The binder covers a patch near the N-terminus of its target, a putative transcriptional regulator from Pseudomonadota. The patch mixes hydrophobic side chains with polar ones on helices and loops, and the starting design, a three-helix minibinder of 80 residues, also reaches a stretch much later in the target chain. All structures and binding outcomes here are computed predictions, and none is an experimental measurement.

Target, possibly one domain of the full protein: MEIYDKVRIMREVNQWSQEDMAEKMGMSVTGYAKIERGQSNIHYDKLVQLAKIFNISLSDLISVDEKKPTWYFRENNTQNIQANYYATDEAILLELEKTKLVLDNAQDLIKIKDELISQKENEIKALKEIINLLKEKNI

Starting binder: SAAIQFLKAAIDYARRARSESKSPIVRRALQATIRVLKIFLQQEQQLLQQGGRSEEEEEAALRRLASIAYSRIFAVLDLQ

Computed backbone of the complex, before any changes:
């Protein structure tokens, strides 16, 4: 995915118009529209502005996300393997993508639960401190 | 709250993208993305009921949530 596609998608996610985005960038609507079409070079200072507007890091904005499954390419390909591979490629790729989505969802849920656990632990710690303070005052 | 407004907008985008897609894989991926974003939204709404956060904590949360939402949407749209 090209960076100008990412910029367009992020604007659409926020439900902003190109006019809104041009105002946020301090530029003309025509100039901004050229950026989204890939018809204008994006200088470093514009990349920094974009990252700030979208609330992401510059590295996230320009990062390349490559998720290539390598487990099925460990062996040397031959004509026989290649022919069988074509016969099942679509079904295998579909099943791999489903498995990846399930794994990604599970990993995100684990991260969410870990954050909730940490939040609850902090709440318990704060409540224990209040209880200890109240005990000291009442004794 | 900026985080709640962003999450609502991202969910609406993902729902529209899902309804417009003819790819079963993309549709399932967007449904999974919507589920994750809804969980984040529920957590942010609960935090708001509990009195919210400082401005500095809100900015950090928005940055984290935006990074997650955008990366998930980009990954799904790359399946096309």
């Amino acid at each position: 995915m090209e960076i100008y596609d990412k910029v367009r998608i992020m604007r659409e996610v926020n439900q902003w118009s190109q006019e809104d985005m041009a105002e946020k960038m301090g530029m003309s609507v025509t100039g901004y529209a050229k950026i989204e079409r890939g018809q204008s070079n994006i200088h470093y200072d514009k990349l920094v502005q974009l990252a700030k507007i979208f609330n992401i890091s510059l590295s996230d904005l320009i990062s390349v996300d490559e998720k290539k499954p390598t487990w099925y390419f460990r062996e040397n390909n031959t004509q026989n393997i290649q022919a069988n591979y074509y016969a099942t490629d679509e079904a295998i790729l579909l099943e791999l993508e489903k498995t990846k989505l399930v794994l990604d969802n599970a990993q995100d849920l684990i991260k969410i639960k870990d954050e909730l656990i940490s939040q609850k632990e902090n709440e318990i710690k704060a409540l224990k401190e209040i209880i200890n303070l109240l005990k000291e005052k009442n004794i | 709250s900026a985080a709640i407004q962003f999450l609502k907008a991202a969910i609406d985008y993902a729902r529209r993208a899902r309804s417009e897609s003819k790819s079963p894989i993309v549709r399932r991926a967007l449904q999974a993305t919507i589920r994750v974003l809804k969980i984040f939204l529920q957590q942010e709404q609960q935090l708001l009921q509990q009195g919210g956060r400082s401005e500095e904590e809100e900015e950090a949360a928005l940055r984290r949530l935006a990074s997650i939402a955008y990366s998930r949407i980009f990954a799904v749209l790359d399946l096309q």

On the binder's third helix, Y70 lies against target M10, V13, F54 and I56 and hydrogen-bonds to target N14, while F74 covers target M1, K6, I9 and M10. Every change below is in the binder. Each variant is built on the running best, initially the starting design, and compared with it. Changes carry forward only when the variant ranks higher.

What does I25D/L47I/L79I do to the starting design?

Result: It ranks far lower. None of these positions holds a steady target contact before or after, yet the pose shifts and binder I39 leaves target I112. The contacts do not reveal the cause, though a charge replacing hydrophobic I25 might disturb the binder's own structure.

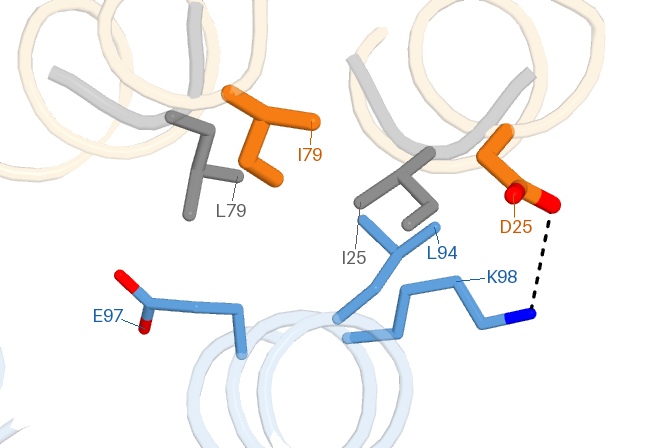
I25D and L79I near target L94, E97 and K98, with old side chains gray, new ones orange and target residues blue. Throughout, dashed lines are the polar contacts of just the one model drawn; the text goes by what most predictions agree on, which may be fewer bonds.

How does Y13R, in the first helix, fare?

Result: The variant ranks far lower. The tyrosine rests on target E12 and V13, whereas arginine leaves no reliable pose. Although arginine could in principle pair with the glutamate, this single change suggests that a broad ring against the target matters more here than complementary charge.

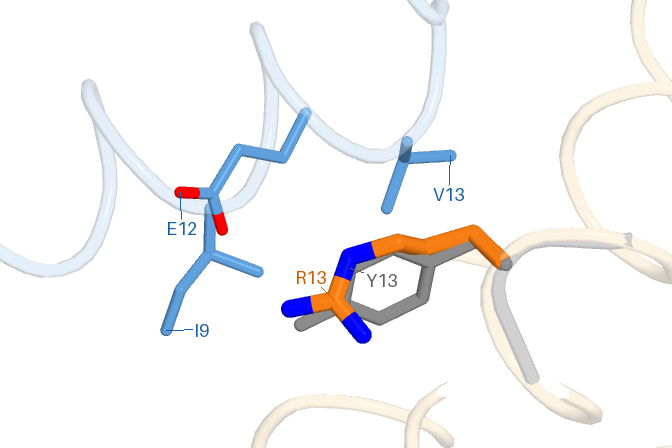
Y13R overlaid on the earlier pose, with target I9, E12 and V13.

What follows from L47K/R72Y/F74Y?

Result: This combination ranks lower. Binder R72 gives up a hydrogen bond to target N105 and a salt bridge to target D108, and its replacement leans on target L109. Y74 keeps target M1, K6 and I9 but loses M10, perhaps because a hydroxyl suits that hydrophobic spot poorly. Position 47 stays off the target. The pose moves, costing contacts at binder F6, A9 and I39, and no one change can be blamed.

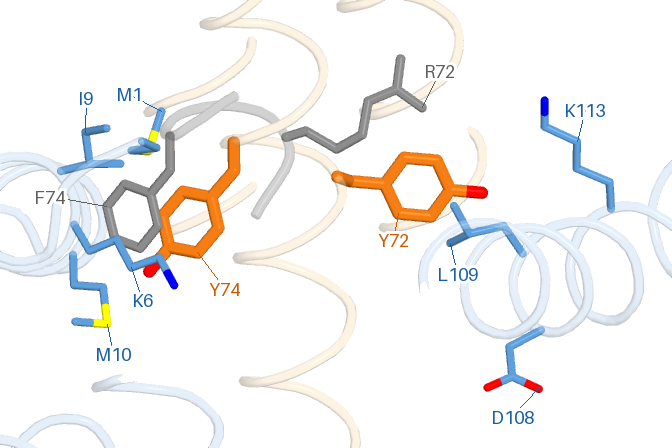
F74Y and R72Y with target M1, K6, I9, M10, D108 and L109.

Does R28L, in the second helix, alter the ranking?

Result: It ranks about level, and the change is not kept. Neither side chain has a lasting contact with the target, which probably explains why removing the charge matters so little.

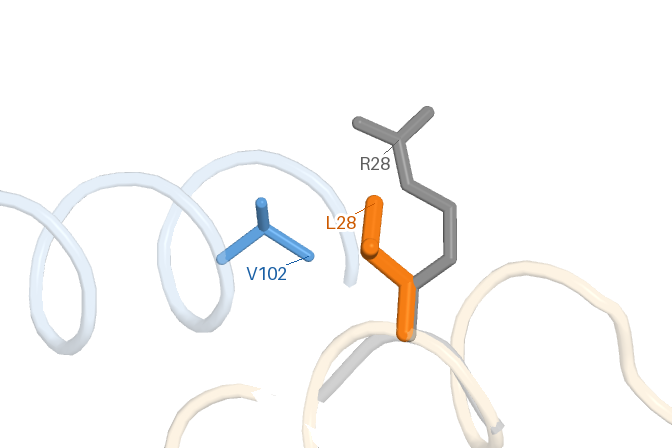
R28L with target V102.

Where does A9V/A32L/Y70K place?

Result: It falls far lower. No dependable pose emerges. Lysine lacks the ring with which Y70 spans target M10, V13, F54 and I56, and it brings a charge to that hydrophobic surface. This is a plausible cause, but the enlargement of binder A9, beside target N14 and Q15, and of A32 may contribute.

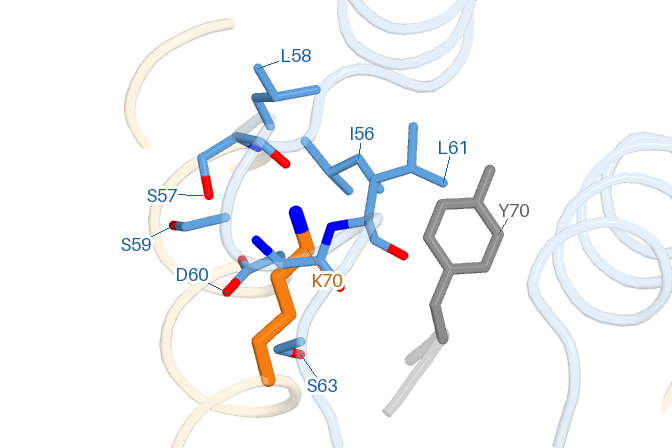
Y70K overlaid on the earlier pose, with target I56, L58 and D60.

What happens with I25F?

Result: The design ranks far lower. The binder has no convincing placement, even though I25 makes no steady target contact. The contacts offer no explanation. Taken with the earlier aspartate variant, this may mean that the binder's fold depends on isoleucine's shape here.

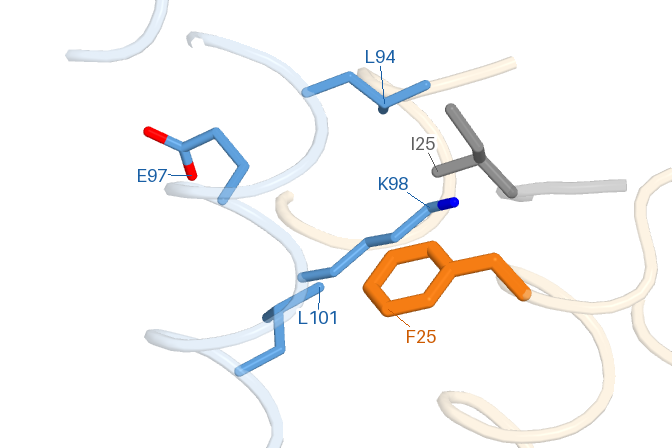
I25F near target L94, E97, K98 and L101.

How does Q50M/A66V/F74L compare?

Result: Far lower is where it ranks. Its pose is too uncertain to read. Leucine offers less surface than F74 spreads over target M1, K6, I9 and M10, and valine adds a branch where binder A66 meets target N55. Either could be costly, while binder Q50 has no steady contact to lose.

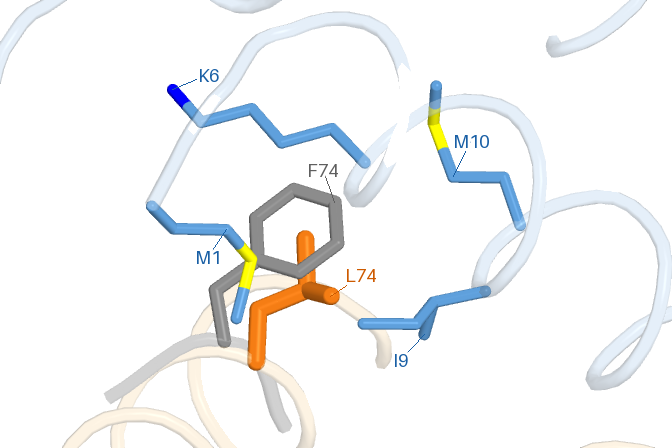
F74L overlaid on the earlier pose, with target M1, K6, I9 and M10.

What comes of A9K/V36I/D78E?

Result: It ranks higher and becomes the running best. Binder K9 still lies against target N14 and now hydrogen-bonds to its backbone. Binder E78 likewise keeps the contact with target M1 and adds a backbone hydrogen bond. Position 36 only grazes target D108 either way. Elsewhere, binder L79 gains target L101 and binder F6 loses target N14. Longer polar side chains reaching the backbone may explain the gain, although the three changes share the credit.

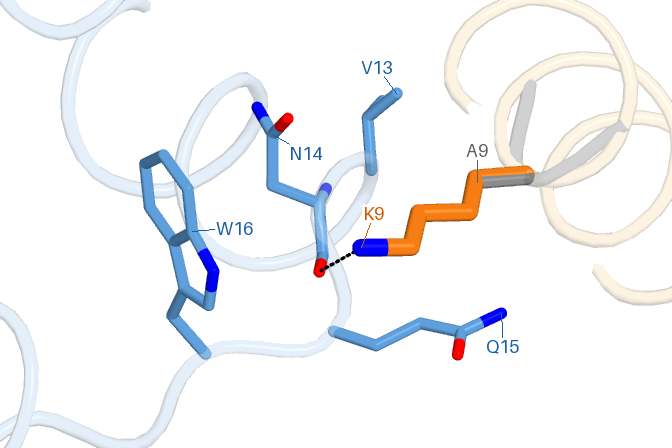
A9K with target V13, N14, Q15 and W16.

What is the effect of A10L/I73L/A75R?

Result: The variant ranks lower. Binder L10 packs against target V13, which alanine only brushes, and binder R75 forms a salt bridge with target D104. Position 73 stays marginal. Binder Y13 gains a hydrogen bond to target E12, but K9 loses its backbone bond and Y70 loses target F54. The added contacts apparently fail to make up for those they displace.

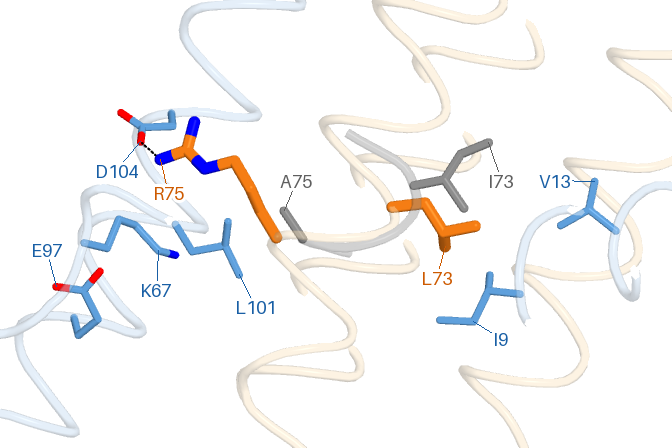
A75R and I73L with target I9, V13, L101 and D104.

How does R28K/R72M/F74E turn out?

Result: It drops far lower. Binder E74 makes a salt bridge with target K6 and retains M1, but abandons I9 and M10. A charge pair seems a poor exchange for covering those hydrophobic side chains. Position 72 loses a faint contact with target D104, and position 28 has no steady contact either way. The pose also shifts, taking binder A29 and L79 off target L101 and Y13 off target I9.

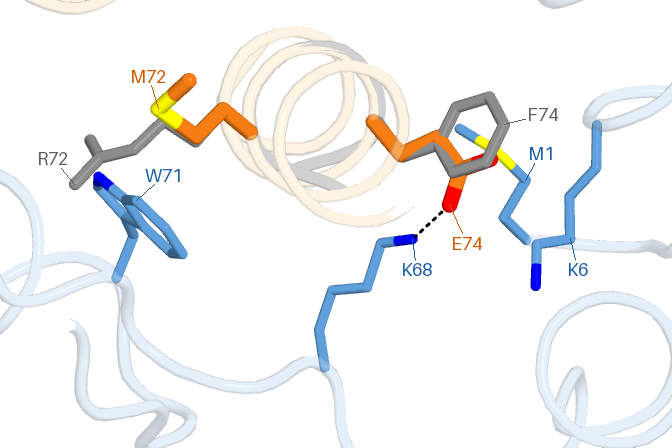
F74E and R72M with target M1, K6, K68 and W71.

What does A66S, in the third helix, do?

Result: Serine ranks higher and joins the running best. Both residues sit against target N55, and no new hydrogen bond appears, so the contacts leave the gain unexplained. A small hydroxyl may simply suit this polar loop residue while adding little bulk.

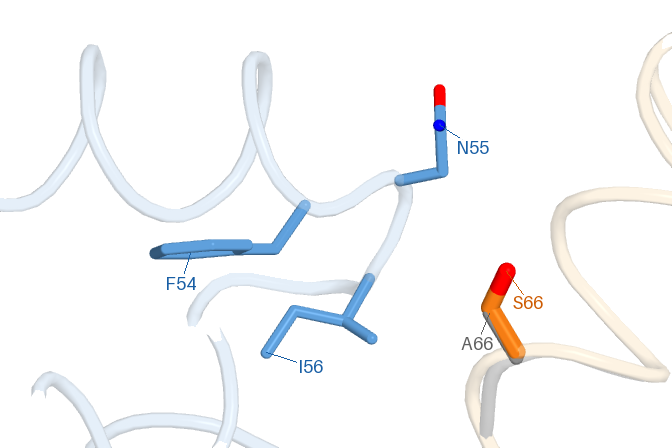
A66S with target F54, N55 and I56.

Where does A32T/S66Y/S67K land?

Result: This variant ranks far lower. Binder Y66 hydrogen-bonds to target N55, K67 replaces serine's hydrogen bond to target D60 with a salt bridge, and position 32 stays against target N105. However, the pose shifts and binder L62 and R63 both leave target N55. The larger side chains may prop the helix away from the loop.

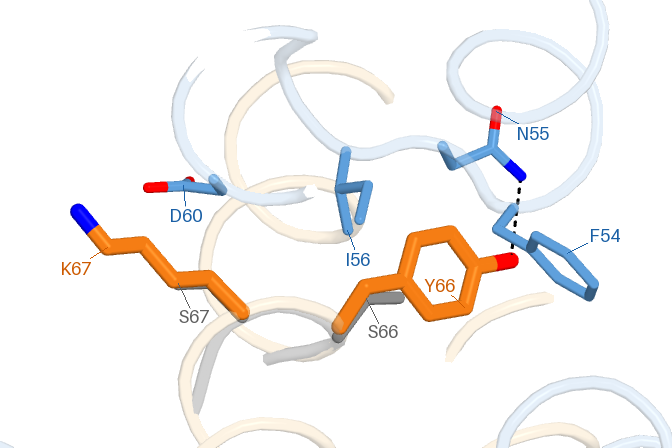
S66Y and S67K with target F54, N55, I56 and D60.

How does Q46S/S67L/F74L perform?

Result: It comes out lower. Binder L67 touches target D60 but cannot make serine's hydrogen bond. L74 reaches only target K6 and I9, leaving M1 and M10, and position 46 loses slight contacts with target Q119 and E123. The pose moves, and binder R63 leaves target N55. Both leucines look like poorer matches, though their effects cannot be separated.

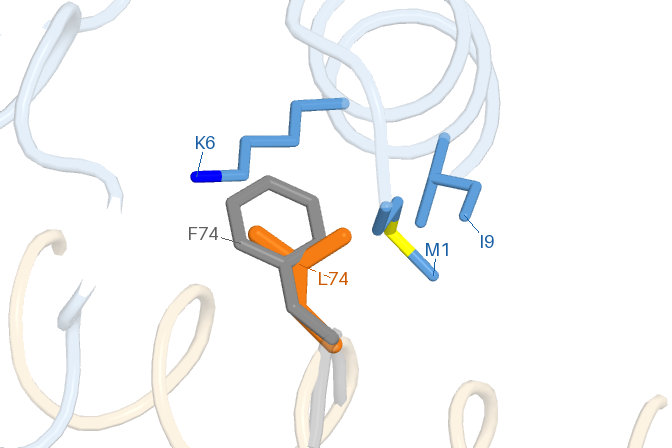
F74L with target M1, K6 and I9.

What happens under D12N/I73F/F74Q?

Result: The ranking is far lower. No trustworthy pose remains. Glutamine puts a polar amide where the F74 ring covers target I9 and M10, which is a likely liability. The variant also alters binder D12, which hydrogen-bonds to target Q15, and enlarges position 73 beside target I9 and V13.

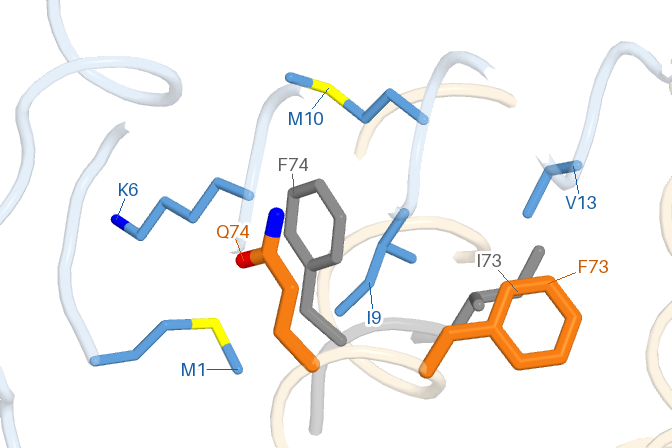
F74Q and I73F with target M1, K6, I9, M10 and V13.

What does Y13R/Y70E/L77H bring?

Result: It ranks far lower. The binder finds no well-defined position. Two rings lying on target V13 become charged side chains, and binder L77, against target I9, becomes more polar. Y13R alone already has this outcome, so the variant says little about the other two changes.

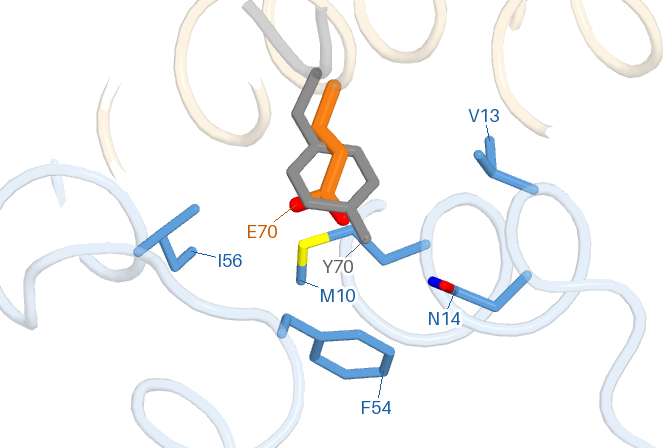
Y70E overlaid on the earlier pose, with target M10, V13, N14, F54 and I56.

How does A14L/I39A/R72L rank?

Result: It ranks higher, and all three changes enter the running best. The pose shifts. Binder position 39 releases target I112, position 72 gives up its hydrogen bond to target N105 and salt bridge to target D108, and position 14 has no steady contact before or after. Lost contacts do not explain a gain, but they suggest that this distant stretch is dispensable. Better packing within the binder is one possible reason.

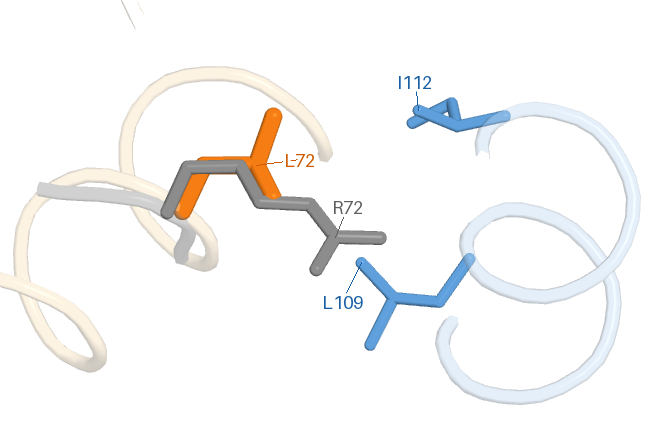
R72L with target L109 and I112.

What is the outcome of K9Y/F40K/Y70V?

Result: The design places far lower. It adopts a different pose. Binder V70 retains only target M10 and I56, losing V13, F54 and the hydrogen bond to N14. Binder Y9 lies along target V13, N14 and Q15 without lysine's backbone bond, and position 40 is off the target in both designs. Hydrophobicity alone seems insufficient at position 70, though the other changes cloud that inference.

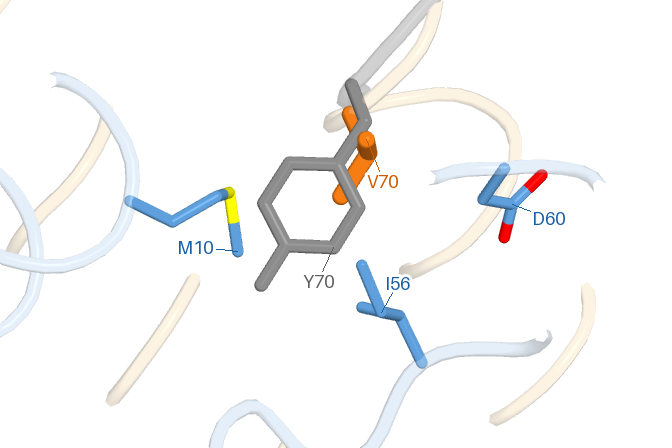
Y70V with target M10, I56 and D60.

What does S66V do?

Result: Valine ranks far lower. It still touches target N55, but the binder takes a different pose. With alanine tolerated, serine preferred, and every valine or tyrosine variant far lower, position 66 appears to have room only for a small side chain.

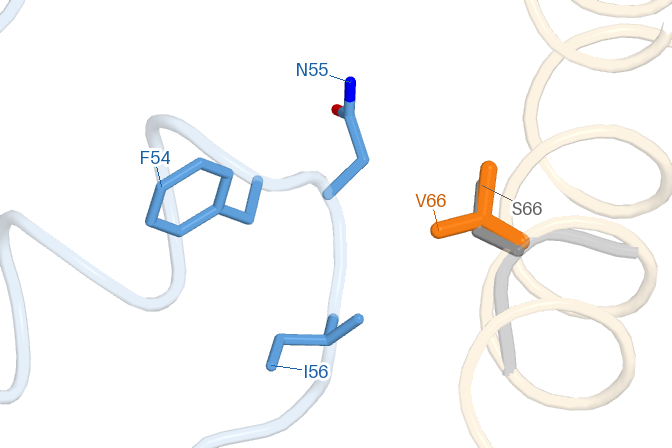
S66V with target F54, N55 and I56.

The best design overall carries A9K/A14L/V36I/I39A/A66S/R72L/D78E. It ranks far higher than the starting design, and its interface is predicted with confidence.

Final binder: SAAIQFLKKAIDYLRRARSESKSPIVRRALQATIRILKAFLQQEQQLLQQGGRSEEEEEAALRRLSSIAYSLIFAVLELQ

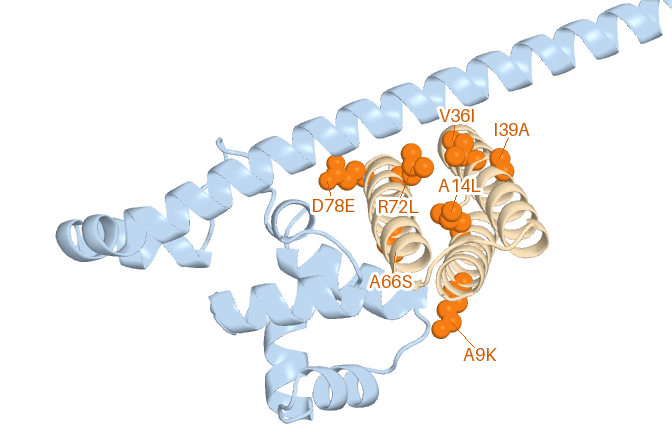
The final complex, with the target pale blue, the binder pale orange and side chains that differ from the start as orange spheres.

The predictions favor a binder that covers the target's N-terminal hydrophobic patch with aromatic rings. Binder Y70 spans target M10, V13, F54 and I56 and hydrogen-bonds to N14. Binder F74 covers target M1, K6, I9 and M10, with binder L77 also on target I9, and binder Y13 rests on target E12 and V13. Every variant replacing one of these rings ranks lower, although only Y13 is tested alone.

Around the patch, the predictions favor polar side chains of suitable length. Long ones at binder K9 and E78 reach the backbone of target N14 and M1. Small serines at binder 66 and 67 meet target N55 and D60, with binder L62 and R63 also against target N55. They disfavor bulk or branching at binder position 66, trading a ring for a charge, and replacing binder I25 with the residues tried. Contacts with target N105, D108 and I112 appear optional.